Q: What is the target, and where is the site?

A: It is an antibiotic biosynthesis monooxygenase from Wenzhouxiangella sp. XN24, possibly one domain of it. A nanobody is modelled against a site spanning helices, strands and loops.

Q: Here is the target: MFGLLGKIIALHGKREALARVLIDGVGGMPGCLSYIVAYDLQDEDALWVTEVWENKESHEASLSVPSVQDAISEGRSLIWTFGERFETTPVGGTVSARLRKAIRKDGPGETAVPMFTPR

And the starting nanobody: QVQLVESGGGLVQTGDSLRLSCAASGRTFDILAMGWFRQAPGKERELVAAINVIAGVTYYADFAKGRFTISRDNAKNMLYLRMSSLKPEDTAVYYCAALTMRVSSRGLEIYDYWGQGTQVTVSS

A model of the two together, with the target as the first chain:
Amino acid sequence: MFGLLGKIIALHGKREALARVLIDGVGGMPGCLSYIVAYDLQDEDALWVTEVWENKESHEASLSVPSVQDAISEGRSLIWTFGERFETTPVGGTVSARLRKAIRKDGPGETAVPMFTPR
Amino acid sequence: QVQLVESGGGLVQTGDSLRLSCAASGRTFDILAMGWFRQAPGKERELVAAINVIAGVTYYADFAKGRFTISRDNAKNMLYLRMSSLKPEDTAVYYCAALTMRVSSRGLEIYDYWGQGTQVTVSS
């Protein structure tokens, strides 16, 4: 298994739109075992993406799919910068079907200062 | 593979205006955002202003609001910072920066590029 954890900073007021693009565009790909988008509690423009894939190759293959490329292209107009990014080796865990119900909602938007990638 | 070259710095007096320029070359299609940063002696580098080049949305640090204007000429790959009502506190080296995002067969590639900086000195 191959895991990713990353922080993305949206343009002000665009975090919800970015979250929808990511969930709809990537979360349903073959070999994706988990794709969770979460709002950062301190930075109202930031979100976190936690991903688990069957293997690194299935993740890389998904990036070549035209619908995923279209979603990434749409996301470019919503992204300010990127934060921390980590690759992991998932060793186990569970995912509840109840998480899928939580995806449908609108978040409020508050402004945070954008910044370029650290380091 | 983006190269950034700043110009337009110099010595000016309090109250003067100055325009900084940044020429971007190389794989400029991959640029997602550009910005100006500054670093005064003994201080950390800080963001001055930035722009998302796709959406055209701009951001300004509090000290820059109302005095500085960031703009971009997409056709020429030029980034500008027009600074007005300059103060001695604005004395710093000003850096152009670009954030790139590209999808390749190796995955999502994200890089920062920086110019060498241009000195701005504001005398009282």

How should I read the results?

A: All structures and binding outcomes are computed estimates, not measurements. Numbering is sequential along each chain, not an antibody scheme. Each variant mutates the current lead, initially the starting nanobody, and is compared with it.

Q: What happens with I31E, N52I and V103L?

A: This variant is computed to be strongly unfavorable, with no reliable pose. In the lead, CDR2's Asn52 rests against target Leu11 and hydrogen-bonds to the target backbone at Arg76 and Ile79. Isoleucine's side chain cannot make those bonds, which may contribute.

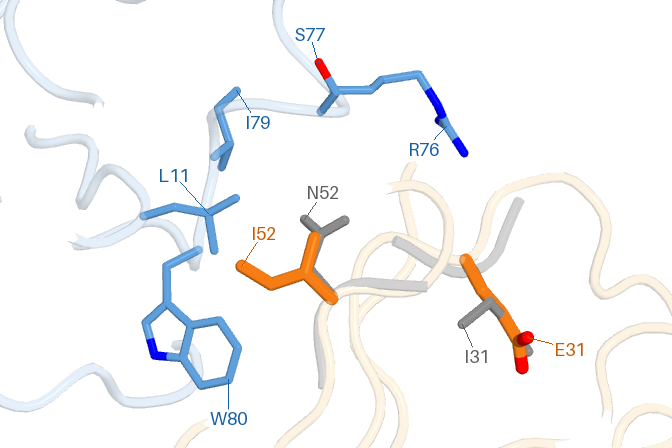
N52I and I31E overlaid on the lead's pose near target Leu11, Arg76 and Ile79, with old side chains gray, new ones orange and target residues blue. The close-ups each come from a single predicted structure, whose polar contacts are dashed; the text counts only contacts that most of the models share.

Q: And Y59F with S105L?

A: The pair is computed to be unfavorable. Binder Tyr59 lies against target Trp80 and Pro114, while Ser105 grazes target Glu60. Both mutations remove a hydroxyl, but the new placement is too uncertain to show whether that matters.

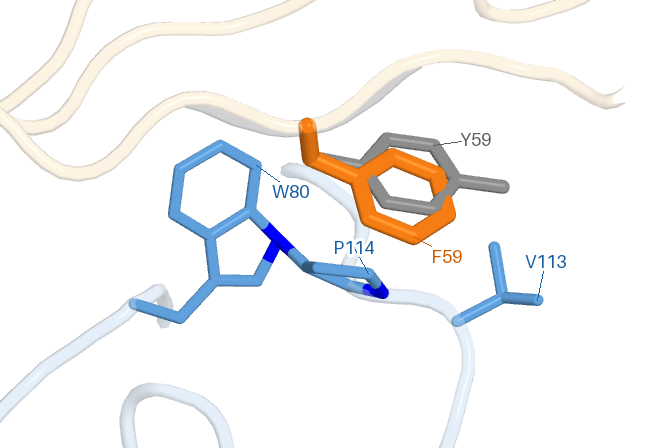
Y59F overlaid near target Trp80 and Pro114.

Q: What about I51R and L108R?

A: They are computed to be very unfavorable. Binder Ile51 only brushes target Trp80, as Leu108 does target Leu63 and Arg85. No dependable pose emerges, though added positive charge near that arginine could be costly.

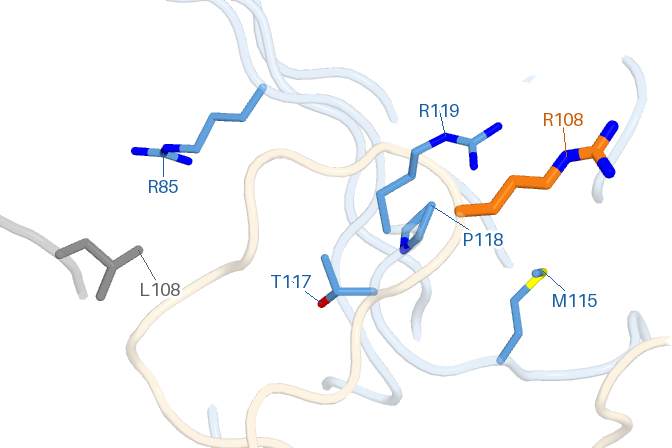
L108R overlaid near target Arg85 and Arg119.

Q: How do A33M and N52M fare?

A: The computed effect is strongly unfavorable, leaving the docking unresolved. Methionine may crowd the spot where binder Ala33 meets target Phe116, and at binder position 52 it cannot replace the amide's hydrogen bonds.

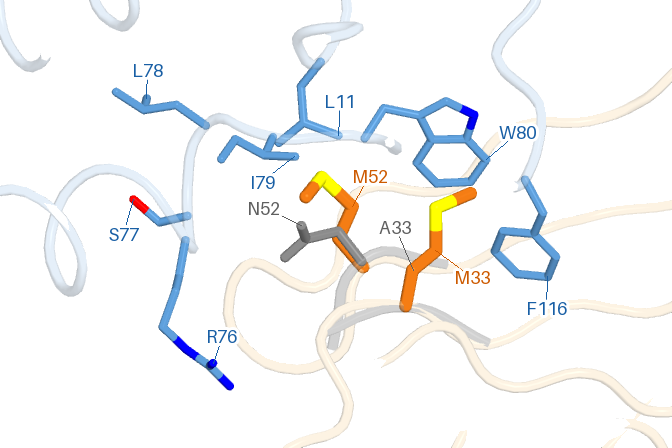
N52M and A33M overlaid near target Arg76, Ile79 and Phe116.

Q: What do A33I, L108D and I110F do?

A: Together they are computed to be highly unfavorable. In the lead, Ile110 sits against target Phe82. Enlarging it and binder Ala33 might disrupt the fit, as might a charge near target Leu63, but the new contacts are unknown.

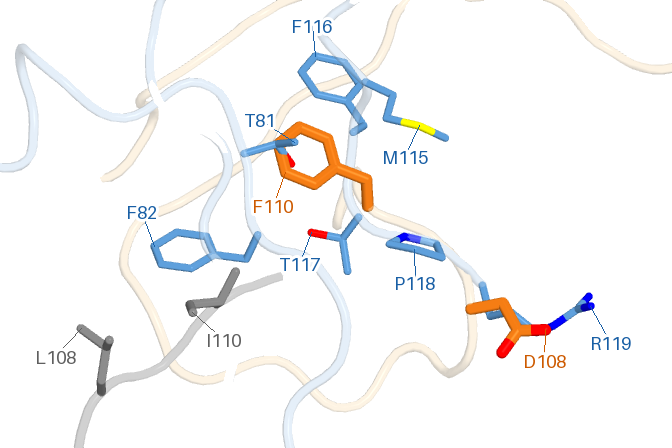
I110F and L108D overlaid near target Phe82 and Phe116.

Q: And A55V, Y59M and L108G?

A: This set is computed to be unfavorable and cannot be placed confidently. Binder Ala55 lies against target Ser77, where valine needs more room. Losing the binder's aromatic ring beside target Trp80, or loosening CDR3 with glycine, could also hurt.

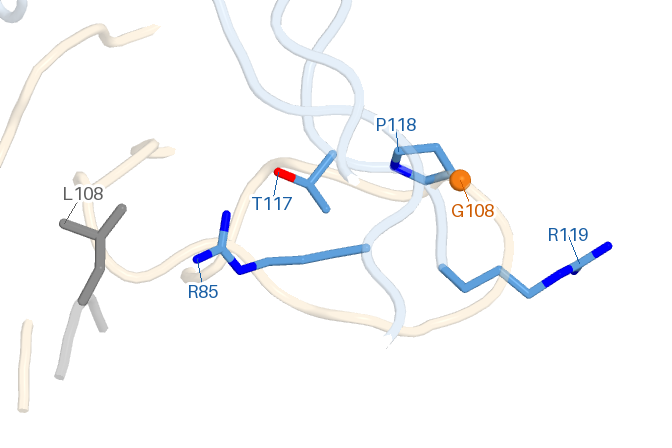
L108G overlaid near target Arg85 and Thr117.

Q: What comes of N52R, A98S and S105T?

A: A strongly unfavorable result is computed, without a settled pose. Binder Ala98 and Ser105 have little contact to lose, so one suspect is the long, charged arginine replacing Asn52 beside target Arg76.

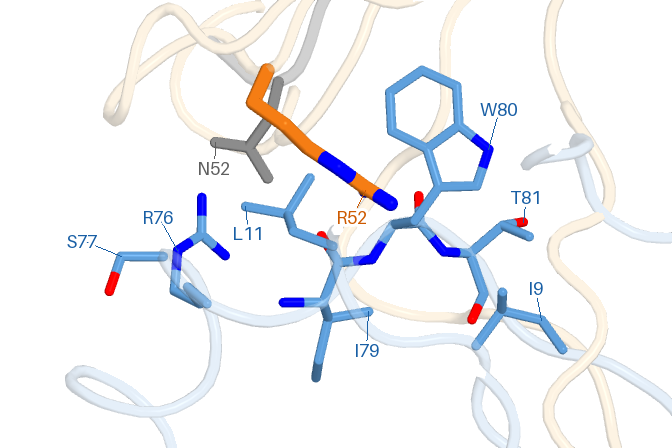
N52R overlaid near target Leu11, Arg76 and Ile79.

Q: How about N52Q, R106S and D112Y?

A: This variant is computed to be favorable and becomes the current lead. Binder Gln52 keeps the hydrogen bonds to the target backbone and the Leu11 contact, and its longer side chain also reaches target Trp80. Binder Asp112 only skimmed target Thr117, whereas Tyr112 hydrogen-bonds to target Thr81 and lies against Phe116 and Thr117. Binder position 106 stays peripheral. Pairing hydrogen bonds with extra packing plausibly helps, though no mutation is isolated.

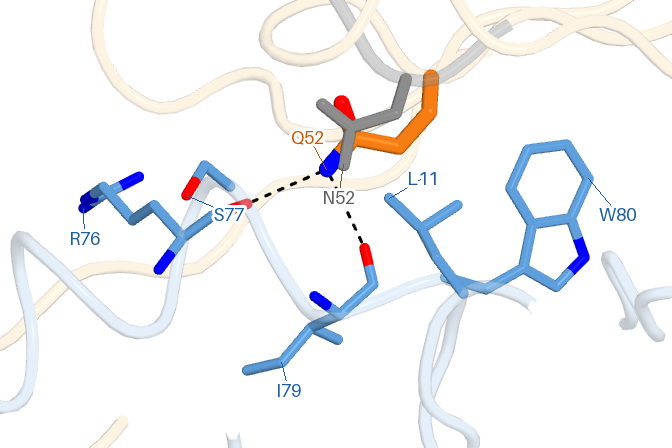
N52Q with target Leu11, Arg76, Ile79 and Trp80.

Q: What happens with L32Y and L108F?

A: They are computed to be strongly unfavorable, and the pose becomes uncertain. Binder Leu32 nestles against target Arg76 and Ile79, while Leu108 grazes target Leu63 and Arg85. Aromatic rings may be too bulky at either spot.

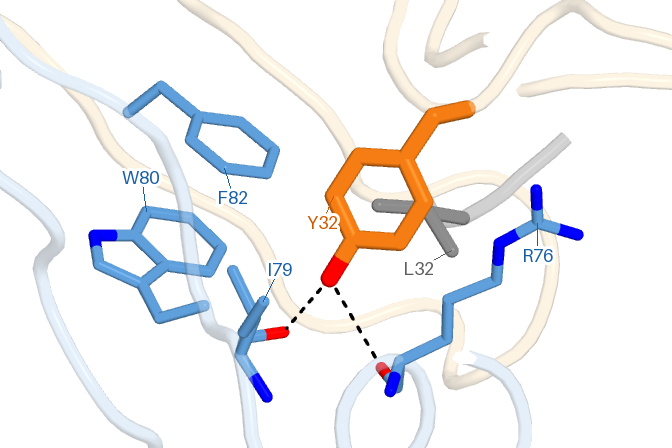
L32Y with target Arg76, Ile79 and Phe82.

Q: And G35I with A98P?

A: The computed outcome is very unfavorable, with no clear docking. Both original residues only brush target Phe116, so contacts explain little. A branched side chain or a proline here may distort the nanobody's own fold.

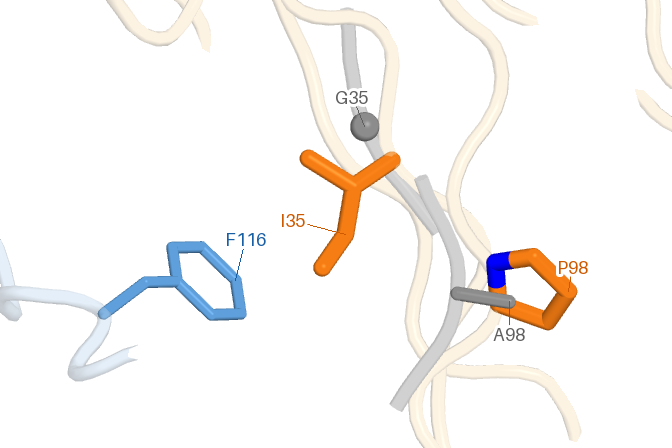
G35I and A98P with target Phe116.

Q: What about A33P, M101F and Y111N?

A: This combination is computed to be highly unfavorable and lacks a trustworthy pose. In the lead, Met101 contacts target Arg76 and Phe82, Ala33 grazes target Trp80, and Tyr111 has no steady partner. Proline might strain CDR1, but this variant alone cannot assign the cause.

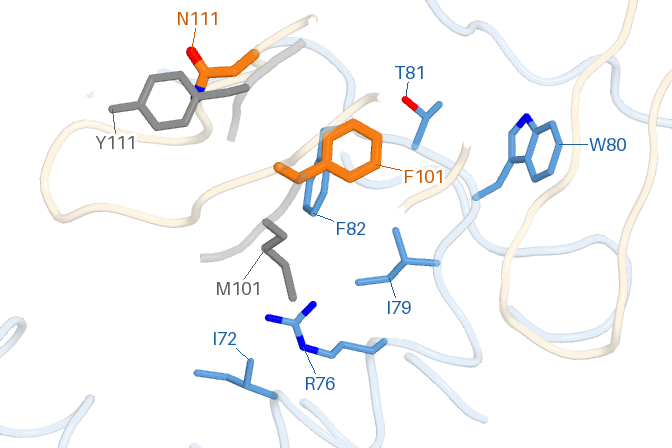
M101F and Y111N overlaid near target Ile72, Arg76 and Phe82.

Q: How do Q52G, A97F and Y112I fare?

A: They are computed to be strongly unfavorable. The binder loses the amide that bonds to the target backbone and the hydroxyl that bonds to target Thr81, while Ala97 grows bulkier beside target Phe116. With the new geometry unresolved, any could be responsible.

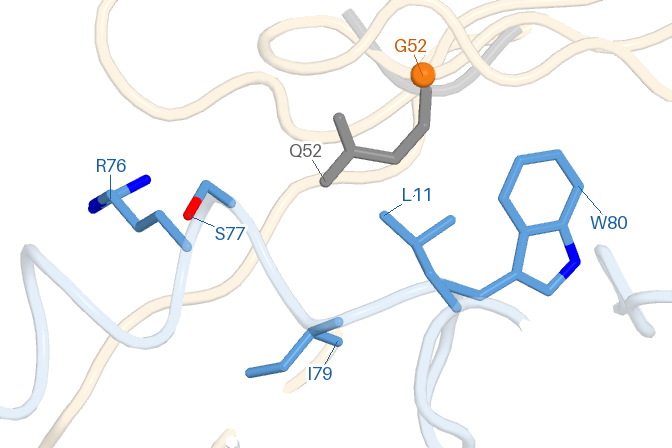
Q52G overlaid near target Arg76, Ile79 and Trp80.

Q: What do F29Y, L99S and Y112F do?

A: Their computed effect is very unfavorable, with no reliable placement. Binder Phe29 hardly touches the target in this lead, but Leu99 rests on target Thr81 and Phe116. Serine probably sacrifices that packing, and phenylalanine cannot reproduce Tyr112's side-chain hydrogen bond to the target.

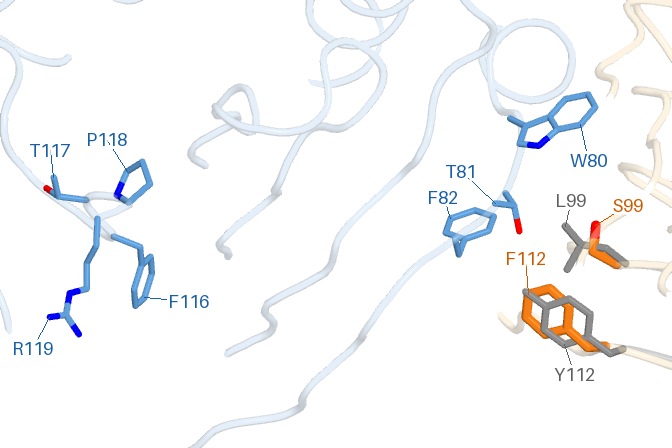
Y112F and L99S with target Thr81, Phe82 and Phe116.

Q: And M101F with Y111N?

A: The pair is computed to be favorable and joins the current lead. Binder Phe101 keeps its backbone hydrogen bond to target Arg76 and its contact with target Phe82, and adds target Ile72. The ring may fill this hydrophobic patch better than methionine. Binder Leu108 also settles against target Leu63, while Asn111 has no steady contact, though it could act indirectly. The earlier variant containing this pair differs only by A33P, which points to proline as its liability.

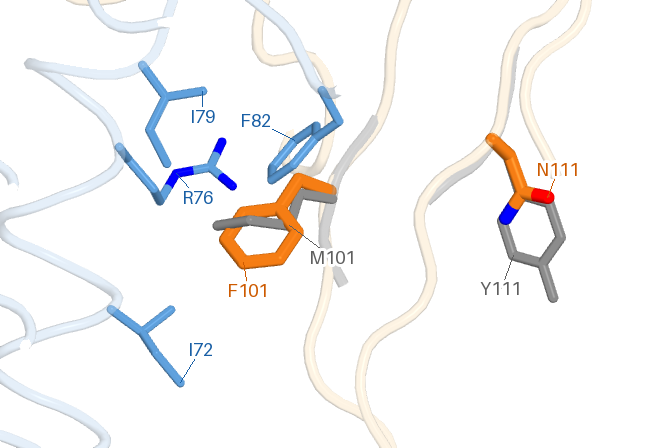
M101F and Y111N with target Ile72, Arg76 and Phe82.

Q: What comes of F29S and A98W?

A: A favorable result is computed, so both carry forward. Binder Phe29 had a backbone hydrogen bond to target Arg76, which Ser29 merely grazes. Neither alanine nor tryptophan at binder position 98 touches the target steadily. The contacts do not explain this gain.

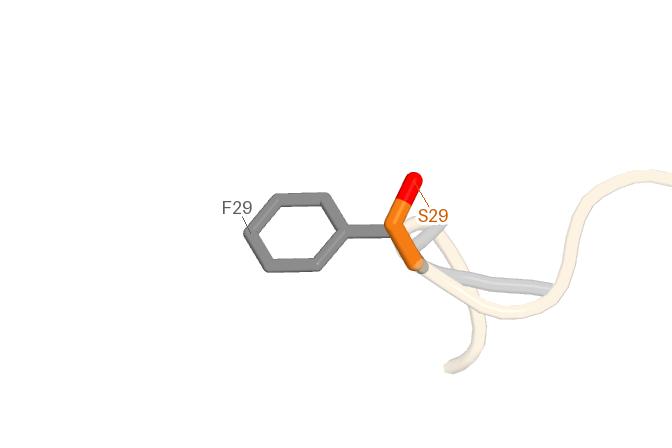
Close-up of F29S, with no target residue near enough to draw.

Q: How about Q52N and L108R?

A: This variant is computed to be strongly unfavorable, with an uncertain pose. Shortening binder Gln52 may forfeit contact with target Trp80, but asparagine made the same backbone bonds in the starting design. Arginine replacing binder Leu108, near target Leu63, Ile72 and Arg85, is a plausible cause: both variants containing it fare far worse, though neither isolates it.

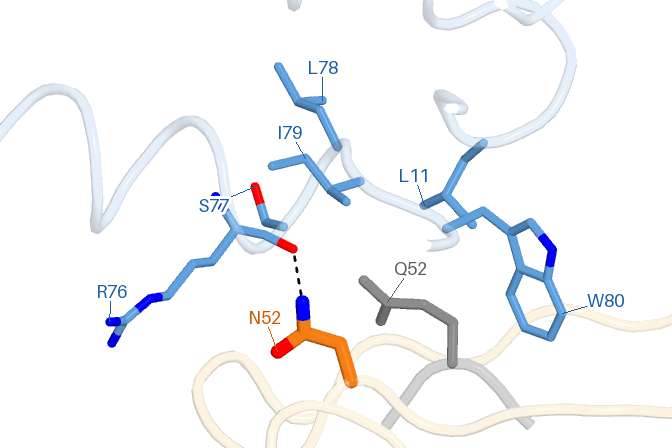
Q52N with target Leu11, Arg76, Ile79 and Trp80.

Q: Which design is best overall?

A: The one carrying F29S, N52Q, A98W, M101F, R106S, Y111N and D112Y. It is computed to be far more favorable than the start, with moderate confidence in its predicted interface.

Its sequence is: QVQLVESGGGLVQTGDSLRLSCAASGRTSDILAMGWFRQAPGKERELVAAIQVIAGVTYYADFAKGRFTISRDNAKNMLYLRMSSLKPEDTAVYYCAWLTFRVSSSGLEINYYWGQGTQVTVSS

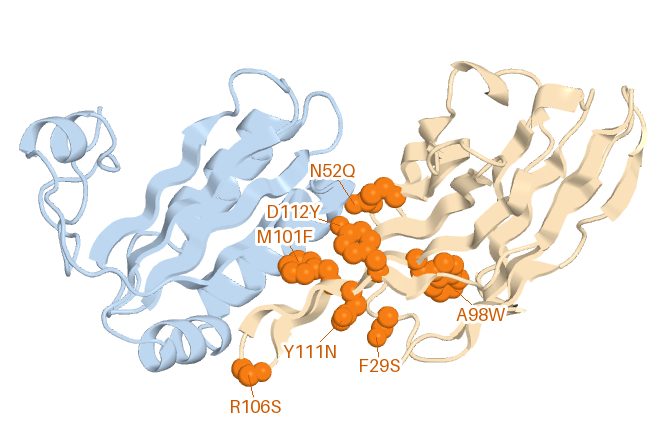
The final complex, with the target pale blue, the binder pale orange and side chains that differ from the start as orange spheres.

Q: What does this target want from a binder?

A: The predictions favor an amide at binder position 52, with glutamine bonding to the target backbone at Arg76 and Ile79 while touching Leu11 and Trp80. They also favor binder Tyr112, which in the final model hydrogen-bonds to target Thr81 and the Phe82 backbone.

Around these, they favor hydrophobic packing. Binder Leu32, Leu99, Phe101 and Ile110 gather on target Phe82, binder Phe101 and Val103 cover target Ile72, and binder Ala50 and Tyr59 meet target Trp80.

On the binder, the predictions argue most directly against proline at 33. More tentatively, because those mutations come in groups, they disfavor losing the amide at 52 or the tyrosine at 59 or 112, adding bulk at 32, 33, 35 or 97, and replacing Leu108.